Nanobody changes against a bacterial DUF497 protein

The target is a DUF497-containing protein from bacteria, possibly a single domain of it: MLFLYHLDVEFEFDPQKNETNKEKHSIDFETVKKLWAGFSVEFAVEHPIENRFAIIGKIEGKFYTAIYTLREERIRIISCRRSRTKEIKLYEKNFQKTKNT

The starting nanobody, numbered sequentially along its chain, is: QVQLQESGGGLVQPGGSLRLSCAASGRIPSDNYMSWFRQAPGKEREFVAVAGSGGGYIFYADSVQGRFTVSRDDAKNTVYLQMNSLKPEDTAVYYCAIKILLDDGILVTYWGQGTQVTVSS

Co-folded model of the target and the binder:
Amino acid sequence: MLFLYHLDVEFEFDPQKNETNKEKHSIDFETVKKLWAGFSVEFAVEHPIENRFAIIGKIEGKFYTAIYTLREERIRIISCRRSRTKEIKLYEKNFQKTKNT
Amino acid sequence: QVQLQESGGGLVQPGGSLRLSCAASGRIPSDNYMSWFRQAPGKEREFVAVAGSGGGYIFYADSVQGRFTVSRDDAKNTVYLQMNSLKPEDTAVYYCAIKILLDDGILVTYWGQGTQVTVSS
């Protein structure tokens, strides 16, 4: 079982990858940190060298999926793009909106 | 499919005390972690305290160590934050969060809407 919890949420990232991500996906990693400050859905993703995870969330009304790894309890952001349809569906399945019933 | 409702916020003088509560409702697996965070105006949201279910893991941010106590009533899926010796810098909206691991390996984090704590003369 992989259960992820971070007592103090500290971030790191490669500045060159941050610039590449901003050019390709129109979001920089400083903004991506907001994914950890709201409702989110996460899961492990396969990678041949290290443990990687996906986090799905909303930033300013838009859905994003970021890939990250853990380095000595720090979150290392690897990439972030707009969420795919299946990722949005997973997010919405678990999200609970204000209800009238 | 989890909702969190914080309560217990208010206005208090420096040196005073408040007790916050956060009740989780919905389908909640027995193994979970409930946390308190806070956000002061113009500042980033910061961690305050965490309590794991079953009386297990408990941890505090340095800034509140010795003044705040987190506890749980697991039967009610409710976490409490007893805040003593309050200071003006404790003024913030306090948020409750719960981390839940689903059967398919999906980790979901839910947040409450927050309760205001104001420490002022």

Every structure and binding outcome here is computed, and none has been measured.

What happens when the starting nanobody takes Y33W in CDR1 with L101I and L102G in CDR3?

Prediction: The mutant is a much poorer predicted binder and cannot be placed reliably on the target. In the starting design, the binder's Leu101 packs against target Met1, while its Tyr33 and Leu102 only graze target Phe3 and Asn94, respectively. A bulkier ring, a branched side chain or a looser backbone could each disturb the fit. The starting design remains the incumbent, the best so far.

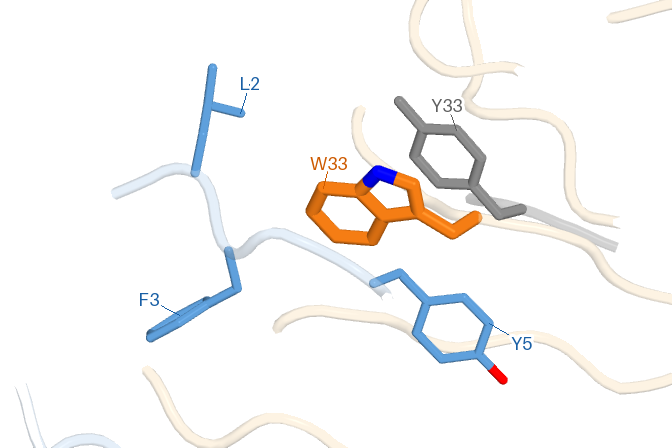
Y33W is shown near target Leu2, Phe3 and Tyr5, with the old side chain gray, the new one orange and target residues blue. Only one of the repeated predictions is pictured each time, with dashes for its possible hydrogen bonds; some don't hold up in repeat predictions, and the text doesn't count them.

How does K99W in CDR3 compare?

Prediction: Computed binding goes down sharply, and no dependable pose emerges. The binder's Lys99 lies against target Tyr5 and forms a salt bridge with target Glu42. Tryptophan removes the charge and puts a rigid double ring in place of a flexible chain, and either could explain the loss.

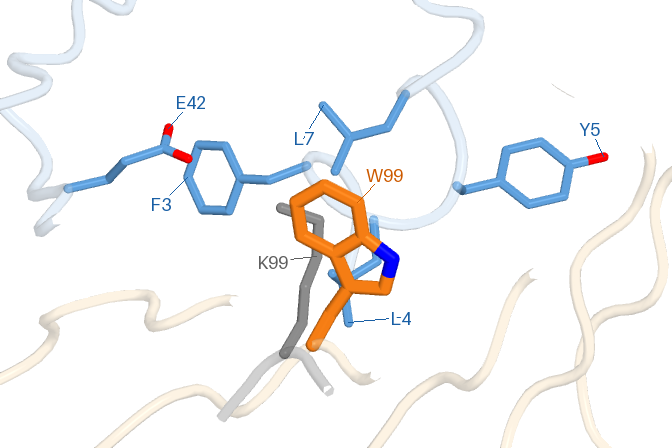
K99W is shown with target Tyr5, Leu7 and Glu42.

What follows from G54I in CDR2 with L101P and L107R in CDR3?

Prediction: The combination is expected to reduce affinity greatly, with the binding position left uncertain. The binder's Gly54 has no lasting contact, and its Leu101 rests on target Met1. Its Leu107 packs against target Phe3, Leu4 and Glu42 and pairs with the Glu42 backbone. Replacing glycine or introducing proline can strain a loop, but this mutant cannot single out a cause.

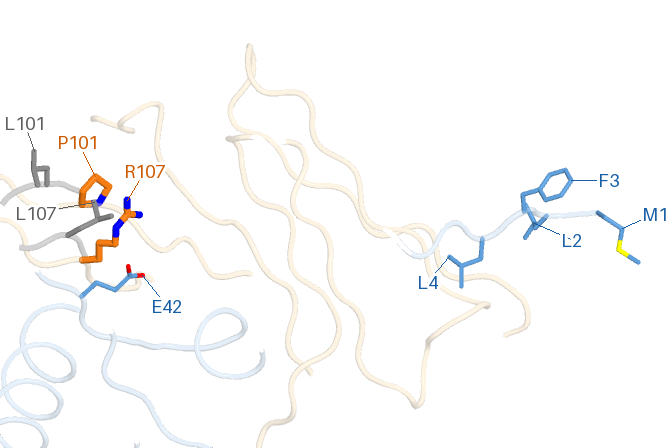
L107R and L101P are shown with target Met1, Phe3, Leu4 and Glu42.

What does L107R do alone?

Prediction: It makes a better predicted binder. The binder's Arg107 keeps the backbone hydrogen bond to target Glu42 and the packing on target Phe3, though it no longer packs on target Leu4 or Glu42. Arginine may suit this spot because its long stem can lie against a ring while its positive tip sits near an acidic residue. The previous loss therefore probably involves G54I or L101P. This mutant becomes the incumbent.

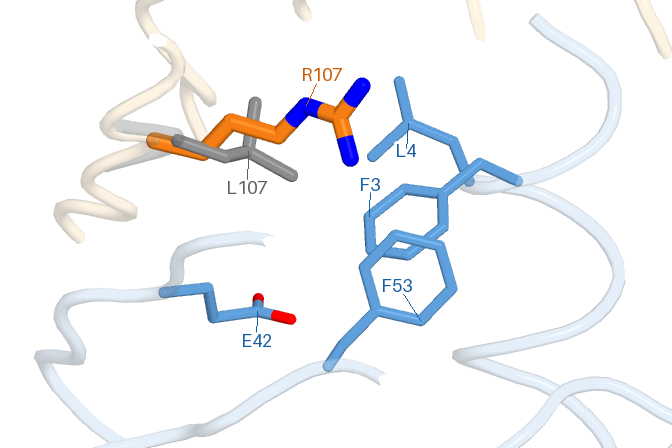
L107R is shown with target Phe3, Leu4, Glu42 and Phe53.

What is the effect of adding Y33R in CDR1, Y57G in CDR2 and Y110D in CDR3?

Prediction: Computed binding stays about level, although the pose shifts. Like the tyrosine before it, the binder's Arg33 packs on target Leu4, and it adds a hydrogen bond to that residue's backbone and packing on target Tyr5. Binder position 57 makes no steady contact either way. The binder's Asp110 still meets target Phe39 but lacks tyrosine's hydrogen bond to the target Asn94 backbone.

Elsewhere, the binder loses Lys99's salt bridge to target Glu42, Val108's packing on target Val41 and Trp111's hydrogen bond to target Gly38. Gains and losses may cancel, and the incumbent stays.

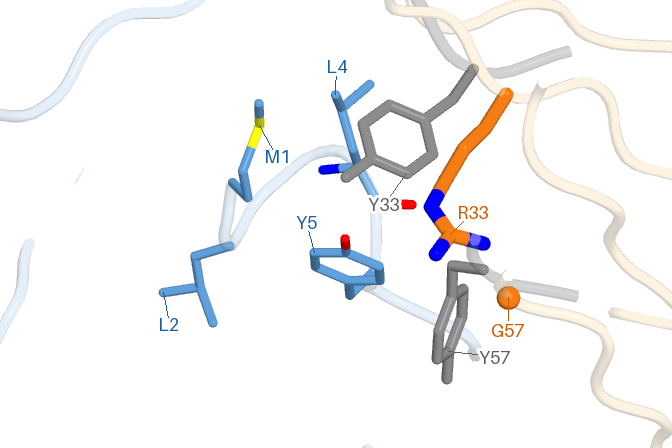
Y33R and Y57G are shown with target Met1, Leu2, Leu4 and Tyr5.

How does the incumbent respond to I58T in CDR2?

Prediction: It becomes a far poorer predicted binder, with no trustworthy pose. The binder's Ile58 has no steady contact with the target, so the contacts do not explain the drop. The change is set aside.

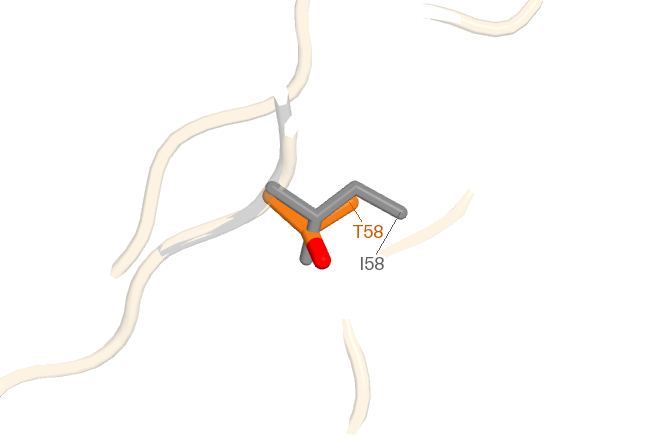
I58T is shown on the incumbent's pose, with no target residue close enough to draw.

What comes of Y33L in CDR1, F59Y in CDR2 and G105K in CDR3?

Prediction: Together they are expected to enhance affinity greatly. The pose shifts, and the binder's Leu33 packs on target Leu4 and Tyr5, where tyrosine reaches only Leu4. Its Tyr59 meets target Leu7, whereas phenylalanine has no steady contact in the incumbent. Its Lys105 brushes target Phe3 and Ala44 as well as Glu42 and Phe43, which glycine also skims.

The binder's Tyr57 now packs on target Tyr5 and Leu7 and hydrogen-bonds to the Tyr5 backbone. Its Lys99 loses the bridge to target Glu42, and its Ile106 leaves target Phe43. A closer fit to the target's hydrophobic N-terminal stretch may outweigh these losses, though no single change can be credited. All three join the incumbent.

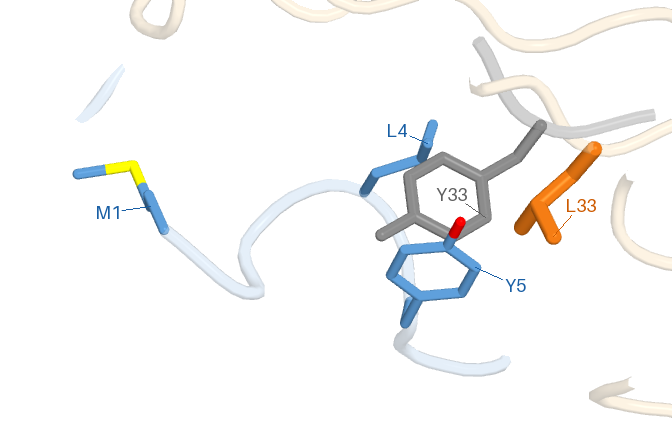
Y33L is shown with target Met1, Leu4 and Tyr5.

Where does T109L in CDR3 leave the design?

Prediction: Computed binding goes down steeply. Both threonine and leucine at binder position 109 pair with the backbone of target Ser40. The binder's Arg107 trades a hydrogen bond to the target Leu4 backbone for one to target Tyr68, and its Ile106 gains packing on target Leu90. These shifts hardly account for so large a loss. Threonine, which favors strand geometry, may better support the pairing with the target's strand, and it is retained.

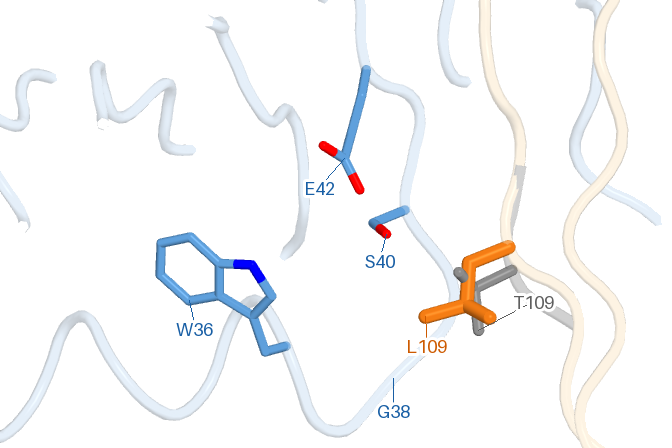
T109L is shown with target Trp36, Gly38, Ser40 and Glu42.

What if Y59F restores the original CDR2 residue?

Prediction: Expected affinity is essentially unchanged. The binder's Tyr59 packs against target Leu7, while phenylalanine holds no steady contact. That contact and the hydroxyl seem dispensable, which points to Y33L, G105K or both as the source of the earlier gain. The incumbent keeps Tyr59.

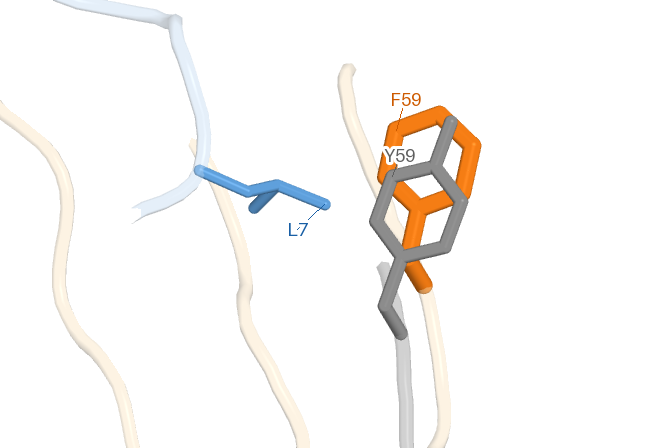
Y59F is shown beside target Leu7.

How do L33E in CDR1 and K105G and V108T in CDR3 fare together?

Prediction: The mutant is a much poorer predicted binder, in a shifted pose. The binder's Glu33 keeps target Leu4 but loses Tyr5, and its Gly105 skims only target Glu42 and Phe43. Its Thr108 retains target Asn94 but gives up valine's packing on target Phe39 and Val41.

The binder's Tyr57 stops packing on target Tyr5 and Leu7, and its Phe47 moves from target Val9 to Leu7. Its Lys99 regains target Glu42 and its Ile106 meets target Leu90, without rescuing the design. Polar groups facing hydrophobic surfaces are a plausible cost, but the changes cannot be separated.

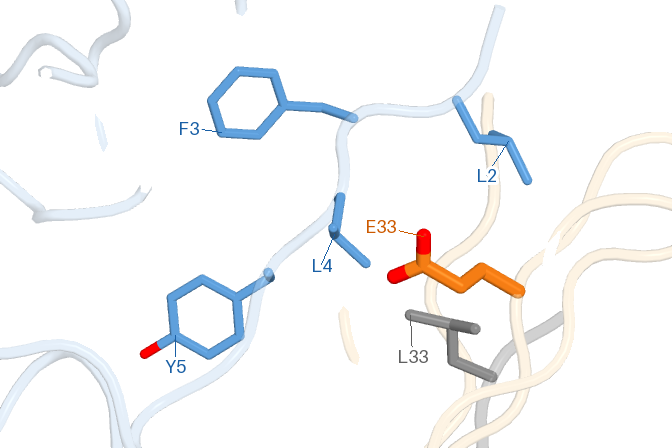
L33E is shown with target Phe3, Leu4 and Tyr5.

What results from L33M in CDR1 with L101Y and Y110R in CDR3?

Prediction: These changes are expected to reduce affinity severely, leaving no well-defined complex. In the incumbent, the binder's Leu33 packs on target Leu4 and Tyr5, and its Leu101 on target Phe3. Its Tyr110 lies against target Phe39 and Gln96 and hydrogen-bonds to the target Asn94 backbone. Altering these separate patches at once may be too disruptive.

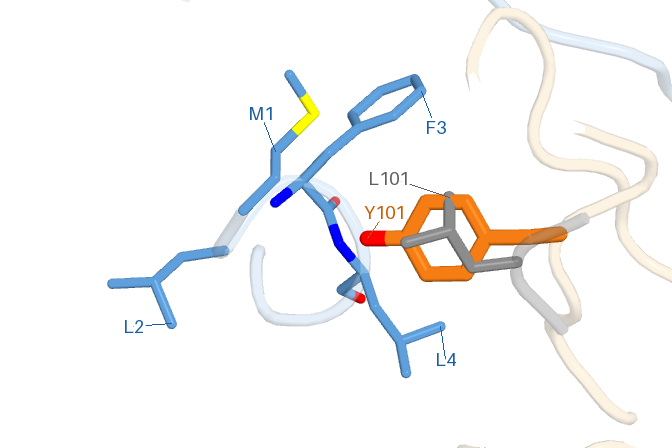
L101Y is shown on the incumbent's pose with target Met1, Leu2, Phe3 and Leu4.

What does V108W in CDR3 do?

Prediction: Computed binding goes down a long way, and the nanobody finds no convincing position. The binder's Val108 nestles among target Phe39, Val41 and Asn94, right between the binder residues that pair with the target's strand. Tryptophan is hydrophobic too, but probably too large for this space.

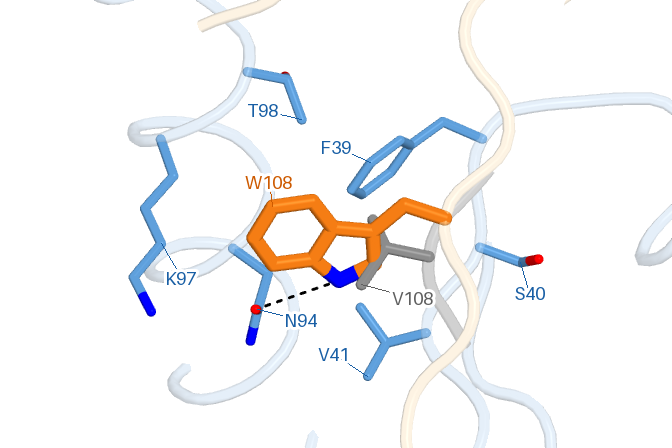
V108W is shown with target Phe39, Val41, Asn94 and Lys97.

And V108H at the same position?

Prediction: This too is a far poorer predicted binder without a reliable pose. Histidine is smaller than tryptophan, yet still bulkier than valine and more polar. Both results suggest that the space beside target Phe39 and Val41 suits a compact, nonpolar side chain. The binder keeps Val108.

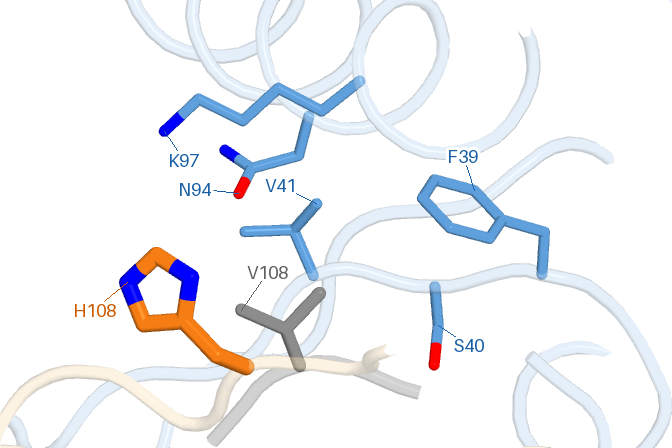
V108H is shown with target Phe39, Ser40, Val41 and Asn94.

How does I100W in CDR3 affect the design?

Prediction: It is expected to reduce affinity. Isoleucine and tryptophan at binder position 100 both make only glancing contact with target Leu4, so the larger ring adds no packing. The binder's Val108 meanwhile loses target Val41, perhaps because the bulk nudges CDR3. Ile100 stays.

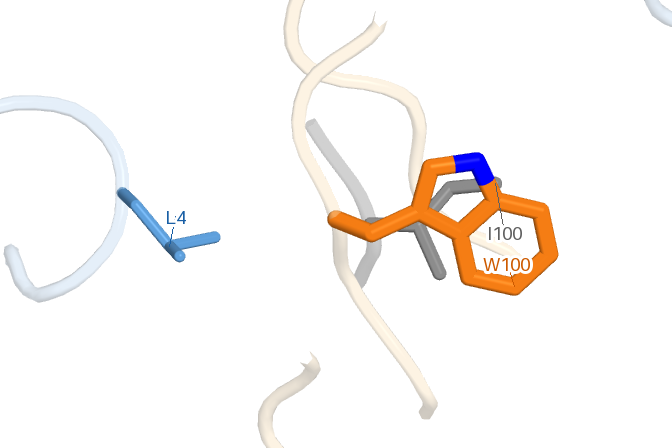
I100W is shown near target Leu4.

What about L33F in CDR1 with V108R and Y110F in CDR3?

Prediction: Computed binding goes down heavily, and the pose is unresolved. The binder's Phe33 replaces a leucine fitted against target Leu4 and Tyr5, and its Phe110 lacks a hydroxyl to offer the target Asn94 backbone. Its Arg108 brings length and charge to valine's place by target Phe39 and Val41. The other results at position 108 make arginine a likely contributor, though it is not tested alone.

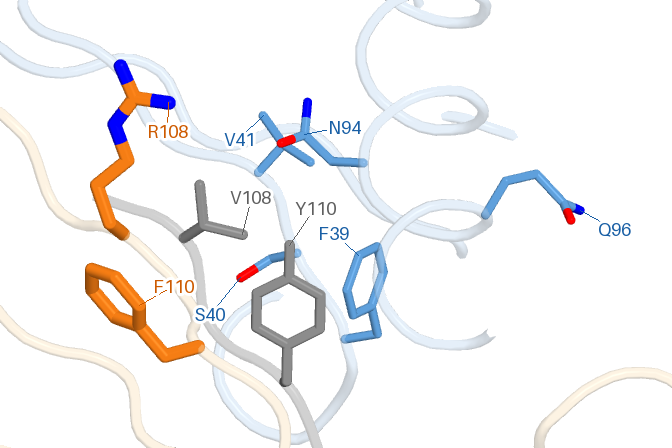
V108R and Y110F are shown with target Phe39, Val41, Asn94 and Gln96.

What happens with L33Y in CDR1, G54I in CDR2 and K105G in CDR3?

Prediction: The result is a much poorer predicted binder, and the pose moves. The binder's Tyr33 packs on target Phe3 and Tyr5 instead of Leu4 and Tyr5. Its Gly105 loses lysine's light contact with target Phe3 and Ala44, and its position 54 stays out of steady contact.

The binder's Lys99 returns to target Tyr5 and Glu42, while its Tyr57 loses its hold on target Tyr5 and Leu7. This roughly reverses the earlier rearrangement, consistent with Leu33, Lys105 or both supporting the incumbent's pose, although G54I may also contribute.

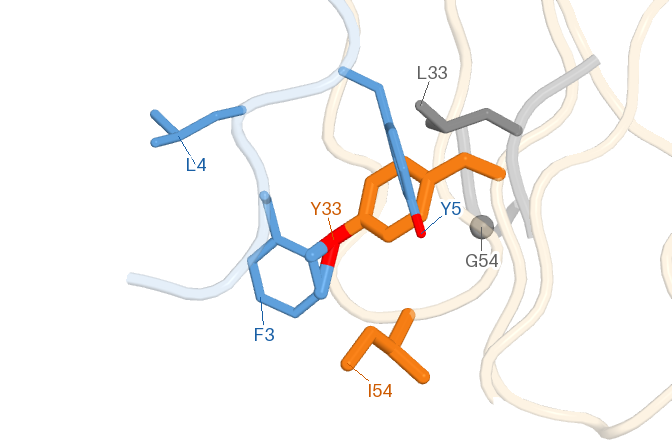
L33Y and G54I are shown with target Phe3, Leu4 and Tyr5.

What does I58T in CDR2 do in the present incumbent?

Prediction: Here it is expected to enhance affinity. Neither residue at binder position 58 touches the target steadily. The binder's Leu33 loses target Leu4, its Tyr57 loses the hydrogen bond to the target Tyr5 backbone, and its Arg107 loses one to target His6. The contacts do not explain the gain. Given its earlier large loss, I58T appears to depend on the surrounding sequence. It is carried forward.

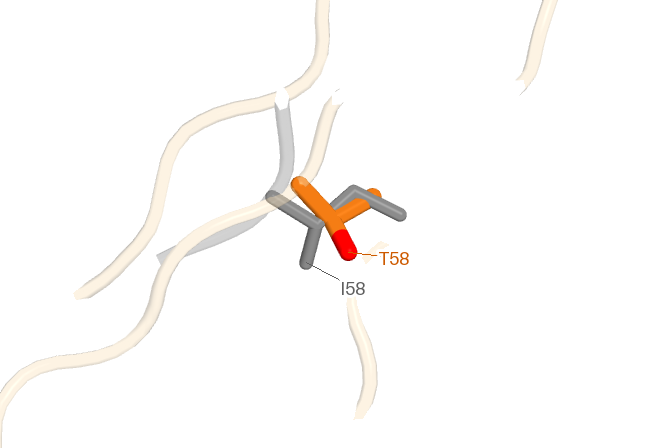
I58T is shown, with no target residue near enough to draw.

This mutant is the best overall and a far better predicted binder than the start, with a confidently modelled interface. It carries Y33L, I58T, F59Y, G105K and L107R: QVQLQESGGGLVQPGGSLRLSCAASGRIPSDNLMSWFRQAPGKEREFVAVAGSGGGYTYYADSVQGRFTVSRDDAKNTVYLQMNSLKPEDTAVYYCAIKILLDDKIRVTYWGQGTQVTVSS

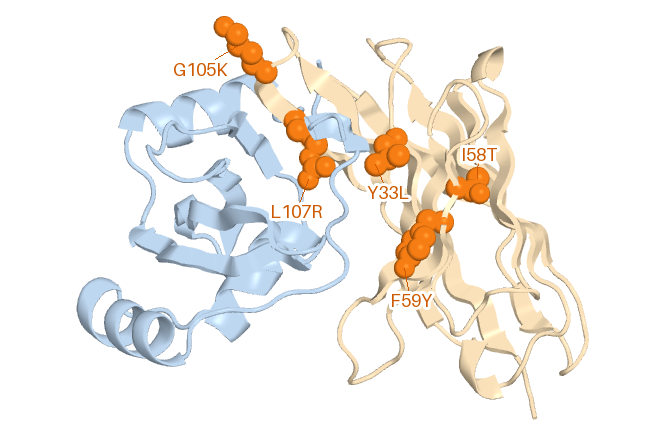
The final complex is shown with the target pale blue, the binder pale orange and the side chains that differ from the start as orange spheres.

The predictions favor a binder whose CDR3 runs along the target's strand, with backbone hydrogen bonds from binder Arg107 to target Glu42 and from binder Thr109 to target Ser40. Arginine suits position 107, where the final model shows a salt bridge to target Glu42, packing on target Phe3 and Leu4, and hydrogen bonds to the nearby target backbone. Between these residues, binder position 108 favors compact, nonpolar valine against target Phe39. The binder's Tyr110 and framework Trp111 extend the interface over target Ala37 to Phe39, Asn94 and Gln96.

The target's N-terminal stretch favors hydrophobic partners: binder Leu101 on target Phe3 and Leu4, and binder Leu33 and Tyr57 on target Tyr5. The binder's Lys99 ends up paired with target Asp8. Lys105 is worth keeping alongside Leu33, although their contributions are not separated, and Thr58 helps only in the later background. Binder position 59 accepts tyrosine or phenylalanine. The predictions argue against bulky rings at binder position 108, leucine at 109 and tryptophan at 99 or 100.